# Nanobody replacements against a Clostridiaceae CobW C-terminal domain-containing protein

The target, a CobW C-terminal domain-containing protein from Clostridiaceae: MNDIHRDHFHGIFYGRFKETPAVFSYSNSFEFKNEFTGDEIRDSILEFMNNVKKWVQKNKYFIGHLKVFAKSENNFNIWIATTGKKINVKELSGQDESNIKHIDLNITLIVFGTDEESLKSEALKNLNKSLSIDSEERNV

The starting nanobody (VHH): EVQLVESGGGLVQAGGSLRLFCAASGFDISLYSIAWLRQAPGKRREWVALIRHSGSASYADSVKDRFTISRDNAKNTVSLQMNSLKPEDTAIYFCARAIIRGYGLWGQGTQVTVSS

Predicted structure:
Amino acid sequence: MNDIHRDHFHGIFYGRFKETPAVFSYSNSFEFKNEFTGDEIRDSILEFMNNVKKWVQKNKYFIGHLKVFAKSENNFNIWIATTGKKINVKELSGQDESNIKHIDLNITLIVFGTDEESLKSEALKNLNKSLSIDSEERNV
Amino acid sequence: EVQLVESGGGLVQAGGSLRLFCAASGFDISLYSIAWLRQAPGKRREWVALIRHSGSASYADSVKDRFTISRDNAKNTVSLQMNSLKPEDTAIYFCARAIIRGYGLWGQGTQVTVSS
Repeated sequence: MNDIHRDHFHGIFYGRFKETPAVFSYSNSFEFKNEFTGDEIRDSILEFMNNVKKWVQKNKYFIGHLKVFAKSENNFNIWIATTGKKINVKELSGQDESNIKHIDLNITLIVFGTDEESLKSEALKNLNKSLSIDSEERNV
Repeated sequence: EVQLVESGGGLVQAGGSLRLFCAASGFDISLYSIAWLRQAPGKRREWVALIRHSGSASYADSVKDRFTISRDNAKNTVSLQMNSLKPEDTAIYFCARAIIRGYGLWGQGTQVTVSS
């Protein structure tokens, strides 16, 4: 097999992906109404990523990659990445931190098959859905 | 398809025991915090127990010392052992993935009925 990485990538991007992929680069902050643990923030980032994967799958798009880095003033920081299949989590510090009210969030998301306005709209919708800071309790 | 499915509900006499299971399909349950909630007839849905990805567990006061949440990574499940059941434990029991806003992915629920 000649370059398997190159052949696999080309096969996945057959025809419809000769155009430039859509890129969403995001750097911003979240202020929480309540204090949360590092684990709760981790869980919500994972849900954001799963919602993006679901949207990509539903529309027959393709994730090039999705990377999320989050940190707080309390030494919490985490890196999570996926290329569409497995999610890899690297918790760098502060997993036990219990009084997080603020995080800085950096996201790089590359998707083939969509335009940048659709990608931005969907990514921001899913961030609000999973990490909405001022929401009231929904399901109780 | 990504889903959670509850099982193990049924009818049991007061003082008895049941074990509920929450099975994940399409994802690795060990990466997530999983909660059990319940909804009694005419009441709001209430939190019962939570197991974090780290393995630590927490419980509502009303079930503490009677219920035990645990995970089985080999079977991709979370379970809820319910001992010393009371009629007030009668409810539909749900498992869900926990997030800051509450819960993201829900099962369909399993009925538990405790007769006096």

The site centred on a helical stretch of the target, Asp39 to Gln57, which included the acidic Glu40, Asp43 and Glu47. Around it lay hydrophobic loop residues (Phe32, Phe36, Ile87 and Leu131), a strand carrying Val89 and Glu91, and a helix end at Lys129 and Ser130.

All structures and binding effects here were computed, and none was measured. Residues are numbered sequentially along each chain, without an antibody numbering scheme. Each round modified the best design so far, called the parent sequence. The starting nanobody had no reliable placement on the target.

## 1. Gly104→His

Gly104→His, in the nanobody's CDR3, was predicted to weaken binding and was dropped. It put an imidazole ring where there had been no side chain. Neither version could be placed reliably on the target, so no contact explained the loss.

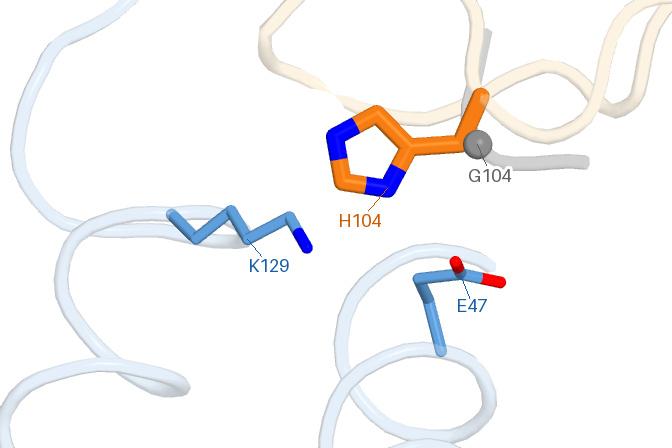
Gly104→His with target Glu47 and Lys129, showing the old residue in gray, the new side chain in orange and target residues in blue. The close-ups each come from a single predicted structure, whose polar contacts are dashed; a bond that most other predictions lack is treated as absent in the text.

## 2. Ile99→Arg + Arg101→Gln

The CDR3 pair Ile99→Arg + Arg101→Gln also weakened predicted binding, leaving the starting design as the parent sequence. The replacements removed a hydrophobic side chain and moved a positive charge along the loop. With the binding mode still uncertain, the cause could not be traced to either one.

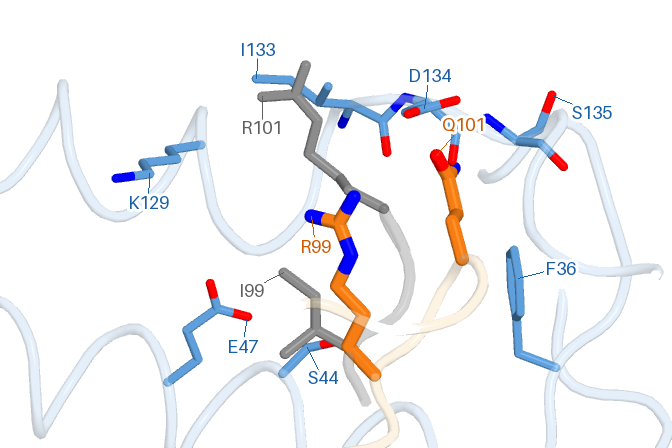
Ile99→Arg + Arg101→Gln, with target residues including Phe36, Ser44, Glu47 and Lys129.

## 3. Ala98→Pro + Arg101→Ser

Ala98→Pro + Arg101→Ser, again in CDR3, was predicted to strengthen binding, and both replacements were carried forward. The nanobody now had a defined position. Its Ser101 hydrogen-bonded to the backbone of target Lys129 and Ser130 and rested against Ser132, while its Pro98 only grazed target Asp43.

A small hydroxyl suits exposed backbone at a helix end, and proline may have helped by restricting the loop's shape. Their separate contributions were not tested.

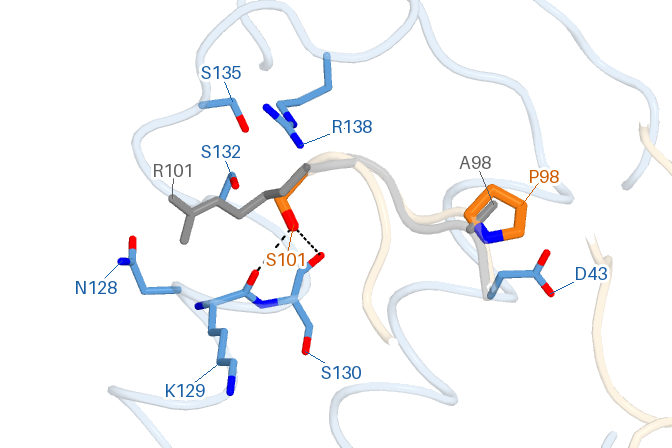
Ala98→Pro + Arg101→Ser, with target residues including Asp43, Lys129, Ser130 and Ser132.

## 4. Ser54→Lys

Predicted binding was essentially unchanged by Ser54→Lys in CDR2, so the parent sequence stayed. The serine had made no consistent contact, whereas the longer, positive lysine formed a salt bridge with target Glu91. Meanwhile, nanobody His53 lost its hydrogen bond to target Asp39, which may have cancelled the gain.

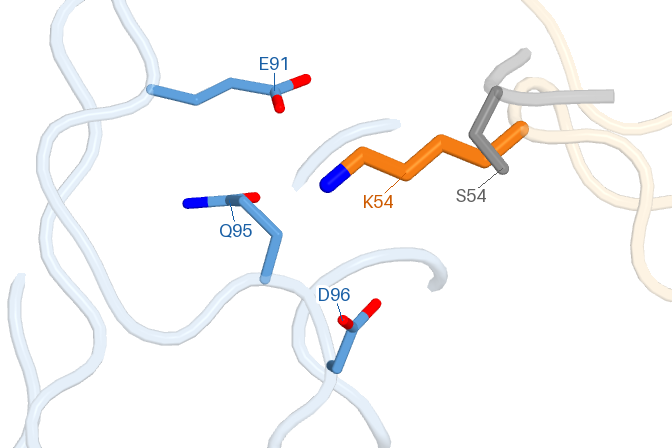
Ser54→Lys with target Glu91, Gln95 and Asp96.

## 5. Tyr32→Arg + Ser54→Lys + Leu105→His

Together, Tyr32→Arg + Ser54→Lys + Leu105→His were predicted to strengthen binding greatly, and all three entered the parent sequence.

In CDR1, Tyr32 had leaned on target Leu46 and hydrogen-bonded to Asn50. Arginine kept the Leu46 contact, formed salt bridges with target Asp43 and Glu47, and also packed against Asp43 and hydrogen-bonded to its backbone. Lys54 in CDR2 again paired with target Glu91. In CDR3, His105 hydrogen-bonded to target Glu47, where leucine had found no regular partner.

Positive charges and hydrogen-bond donors plausibly complemented this acidic surface. Since Lys54 alone had been neutral, the gain probably needed one or both of the other replacements.

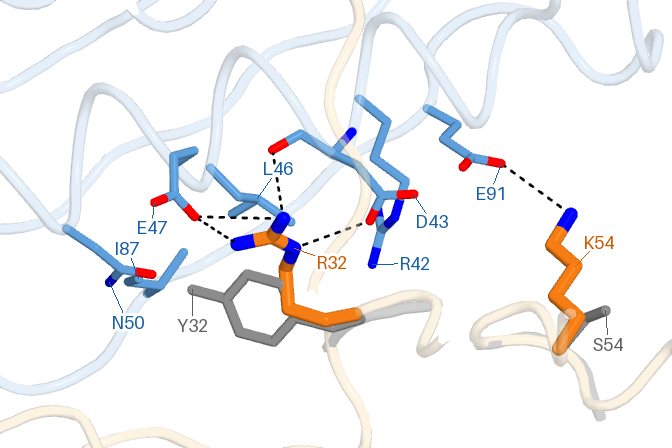
Tyr32→Arg + Ser54→Lys, with target residues including Asp43, Leu46, Glu47, Asn50 and Glu91.

## 6. Arg97→Asn

Arg97→Asn, at the start of CDR3, made little difference to predicted binding and was not kept. A salt bridge with target Glu47 gave way to a hydrogen bond with Asp43.

Nanobody Arg52 gained a salt bridge to target Asp96, His53 a hydrogen bond to target Glu91, and Ile99 a contact with target Asp43. However, nanobody Arg32 lost its salt bridge and hydrogen bond to Asp43, and Ser33 also lost a hydrogen bond there. These changes apparently balanced out.

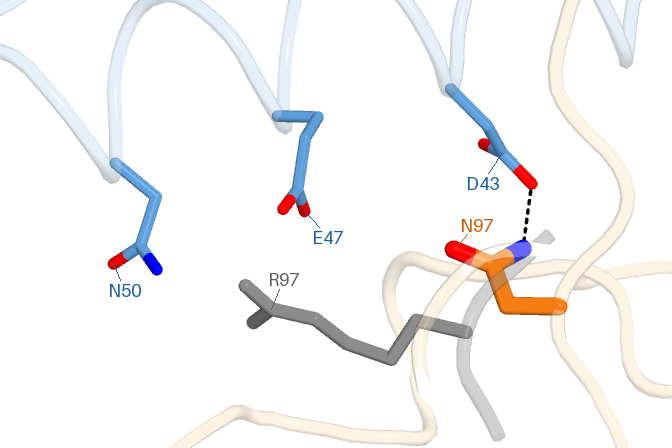
Arg97→Asn with target Asp43, Glu47 and Asn50.

## 7. Gly104→Ala

Gly104→Ala was predicted to weaken binding severely and was discarded. This CDR3 glycine had only brushed target Glu47, yet adding a methyl group left the nanobody without a dependable binding mode. Taken with the histidine in round 1, this suggested that the loop needed either glycine's small size or its backbone freedom.

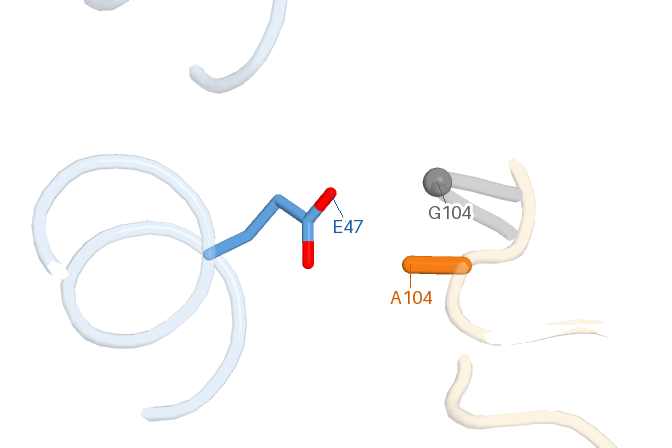
Gly104→Ala with target Glu47.

## 8. Arg97→Met

Arg97→Met strengthened predicted binding and joined the parent sequence. Arginine's salt bridge to target Glu47 dwindled to a faint contact from methionine, while framework Val2 of the nanobody settled against target Asn50.

The contacts explained this only partly. Removing the charge was evidently insufficient, because asparagine had brought no gain. A flexible, nonpolar side chain may have fitted the base of CDR3 better.

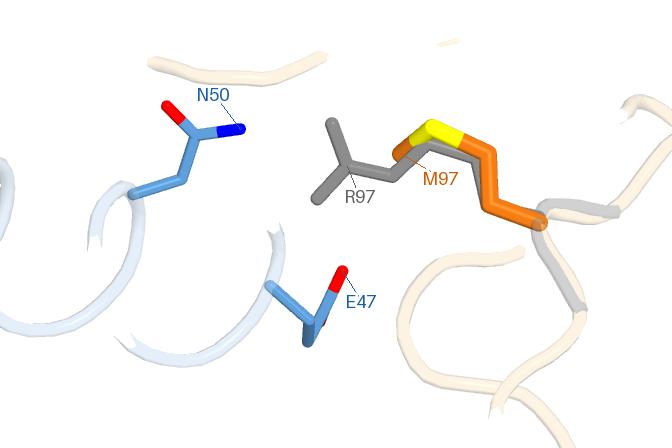
Arg97→Met with target Glu47 and Asn50.

## 9. Ile99→Leu

Weaker binding was predicted for Ile99→Leu in CDR3, so isoleucine stayed. It had packed against target Ser44, Glu47 and Ser130, whereas leucine lay against Asp43 and Glu47.

Nanobody Val2 lost contact with target Asn50, Leu31 lost target Ile87, and Arg32 lost its salt bridge to target Asp43. A new hydrogen bond from nanobody Ser33 to target Asp39 and packing of His105 against target Glu47 did not compensate. As leucine and isoleucine are isomers, shape was the likely issue.

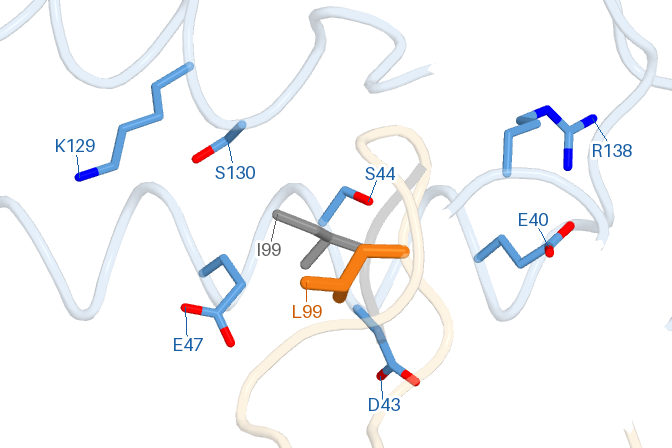
Ile99→Leu, with target residues including Asp43, Ser44, Glu47 and Ser130.

## 10. Arg32→Lys + Arg52→Tyr + Ile100→Tyr

Arg32→Lys + Arg52→Tyr + Ile100→Tyr sharply weakened predicted binding, and none was retained. The variant could not be positioned reliably.

In the parent sequence, Arg32 had bridged target Asp43 and Glu47, while Arg52 in CDR2 had only skimmed target Thr37 and Asp39. Ile100 in CDR3 had nestled among target Phe32, Phe36, Glu40, Ile41 and Leu131, its backbone hydrogen-bonded to Ser44. Tyrosine may have been too bulky or polar for that largely hydrophobic pocket, and lysine lacks arginine's broad hydrogen-bonding group, but no replacement was isolated.

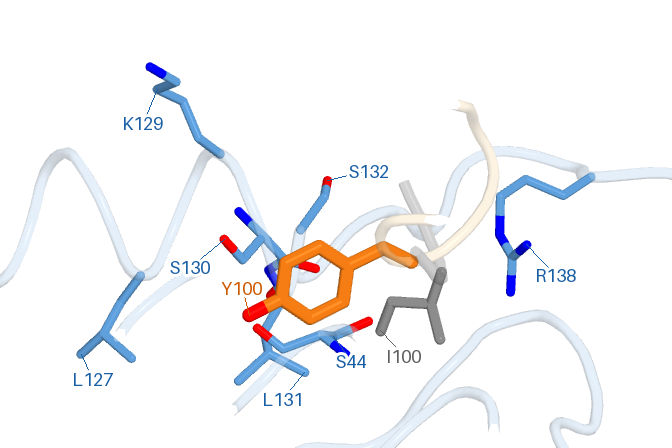
Ile100→Tyr, with the variant laid onto the earlier design's pose and target residues including Ser44, Ser130 and Leu131.

## 11. Ile99→Leu + Ser101→Ala

The combination Ile99→Leu + Ser101→Ala was predicted to weaken binding and was set aside. Leucine again traded target Ser44 and Ser130 for Asp43. Alanine, lacking a hydroxyl, lost the hydrogen bond to the backbone of target Lys129 and made only glancing contacts nearby.

Nanobody Val2, Leu31 and Ile100 lost packing against target Asn50, Ile87 and Glu40, respectively. Because leucine alone had already been unfavorable, the cost of alanine remained unclear.

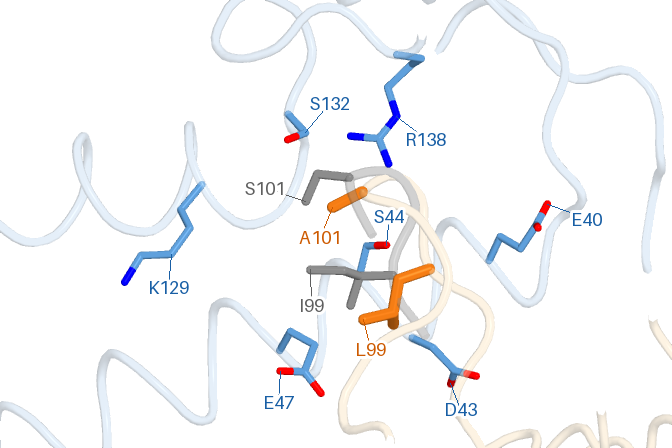
Ile99→Leu + Ser101→Ala, with target residues including Asp43, Ser44, Glu47, Lys129 and Ser132.

## 12. Leu50→Thr + Pro98→His

Much weaker binding was predicted for Leu50→Thr + Pro98→His, and the parent sequence stood. Position 50 in CDR2 made no persistent target contact with either side chain. In CDR3, His98 hydrogen-bonded to and packed against target Glu40, whereas proline had scarcely reached Asp43.

Nanobody Ile100 lost its own contact with target Glu40, Ser33 lost a hydrogen bond to target Asp43, and Val2 left target Asn50. Histidine may have disturbed the loop, although an indirect effect of threonine could not be excluded.

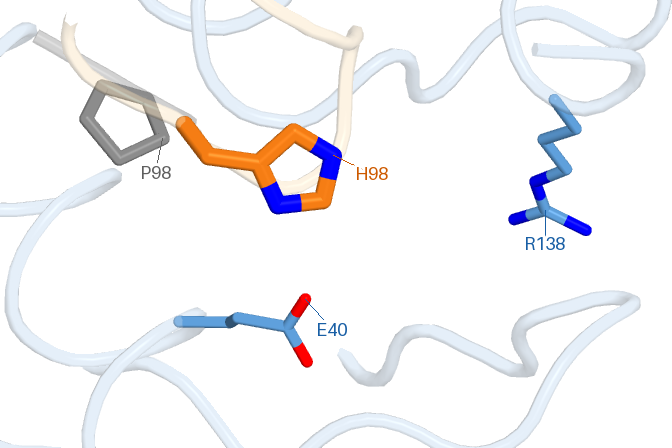
Pro98→His with target Glu40 and Arg138.

## 13. Leu31→Gly + Arg32→Tyr + Gly104→Tyr

Leu31→Gly + Arg32→Tyr + Gly104→Tyr was predicted to weaken binding greatly and was rejected. No trustworthy arrangement of the complex emerged.

In CDR1, Leu31 had rested against target Ile87 and hydrogen-bonded through its backbone to Arg42, while Arg32 had supplied salt bridges that tyrosine cannot form. Losing Gly104 might have been enough by itself, judging from round 7, but the three effects could not be separated.

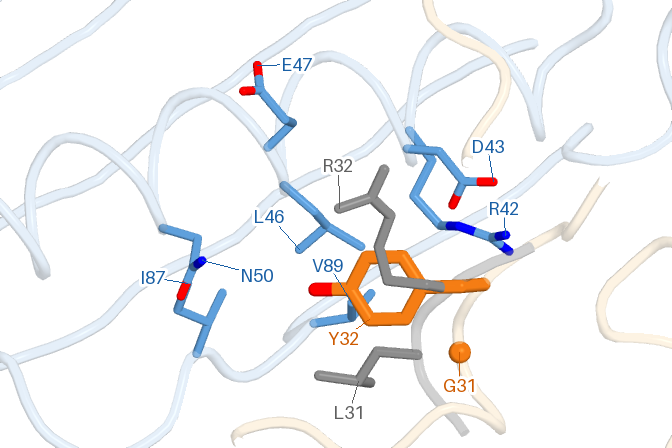
Leu31→Gly + Arg32→Tyr, with target residues including Arg42, Asp43, Glu47 and Ile87.

## 14. Gly102→Leu

With Gly102→Leu in CDR3, predicted binding weakened steeply, so glycine was kept. It had made no stable target contact, and leucine touched target Ser132 and Glu136 only lightly.

Nanobody Ile99 and Ser101 gained packing against target Asp43 and Ser130, respectively, while Val2 and Leu31 lost target Asn50 and Ile87. These shifts hardly accounted for so large a drop. The loop may have depended on a turn that glycine adopts more easily.

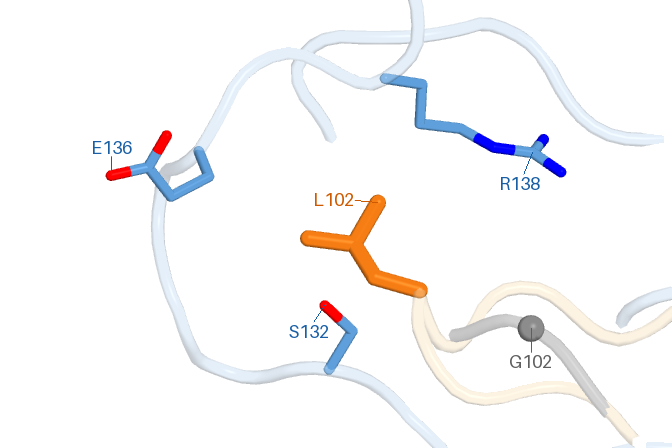
Gly102→Leu with target Ser132, Glu136 and Arg138.

## 15. Ile99→Tyr

Ile99→Tyr left predicted binding about where it was and was not adopted. Tyrosine preserved isoleucine's packing against target Ser44, Glu47 and Ser130. Nanobody Glu1 gained a backbone hydrogen bond to target Gln57, and Phe27 and Arg32 gained packing against target Asn50 and Glu47, respectively, without net benefit.

Set beside leucine, this suggested that reaching target Ser44 and Ser130 mattered more than resembling isoleucine.

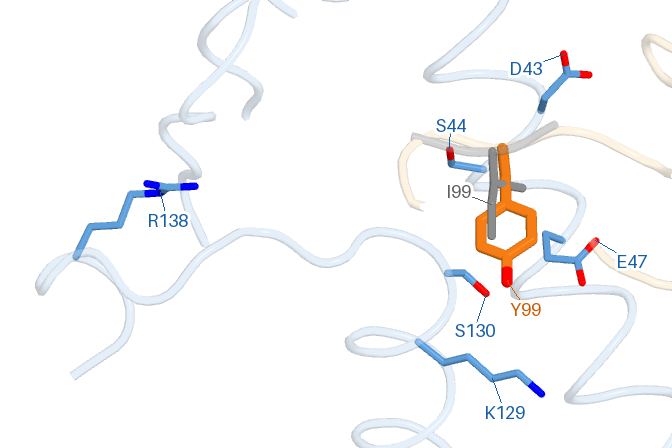
Ile99→Tyr, with target residues including Ser44, Glu47 and Ser130.

## The final design and what the predictions favor

The best design came from round 8 and carried Tyr32→Arg + Ser54→Lys + Arg97→Met + Ala98→Pro + Arg101→Ser + Leu105→His. It had a confidently modelled interface and was predicted to bind far more strongly than the start.

Its sequence: EVQLVESGGGLVQAGGSLRLFCAASGFDISLRSIAWLRQAPGKRREWVALIRHKGSASYADSVKDRFTISRDNAKNTVSLQMNSLKPEDTAIYFCAMPIISGYGHWGQGTQVTVSS

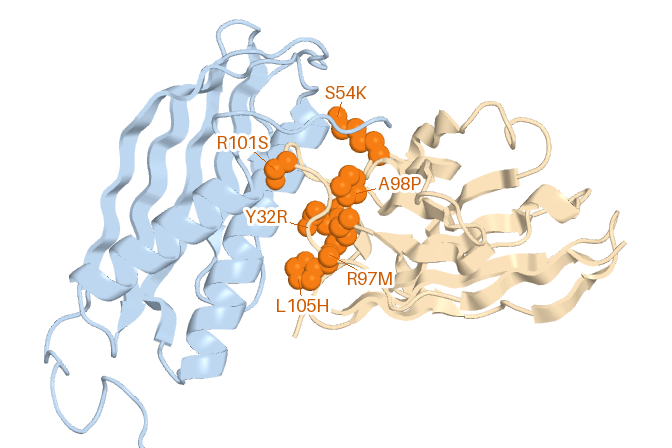
The whole final complex, with the target pale blue, the nanobody pale orange and side chains that differ from the start as orange spheres.

The predictions favor a binder that meets the target's acidic helix with positive and hydrogen-bonding groups: Arg32 at target Asp43 and Glu47, Ser33 at Asp43, His53 at Asp39 and Arg42, and His105 at Glu47. Binder Lys54 can pair with target Glu91, though it brought no gain alone.

They also favor hydrophobic packing, with binder Ile100 in the pocket around target Phe32, Phe36, Ile41 and Leu131, and binder Leu31 against target Ile87. Position 99 needs to reach target Ser44, Glu47 and Ser130, as isoleucine and tyrosine did, and methionine is preferred at 97. Binder Pro98 and Ser101 are supported as a pair, offering a constrained backbone and a small hydroxyl for the backbone of target Lys129.

The predictions argue against leucine at binder position 99, against side chains in place of Gly102 or Gly104, and, less certainly, against disturbing Arg32, Pro98 or Ile100. Those glycines made little or no contact with the target, yet every replacement tried there weakened predicted binding.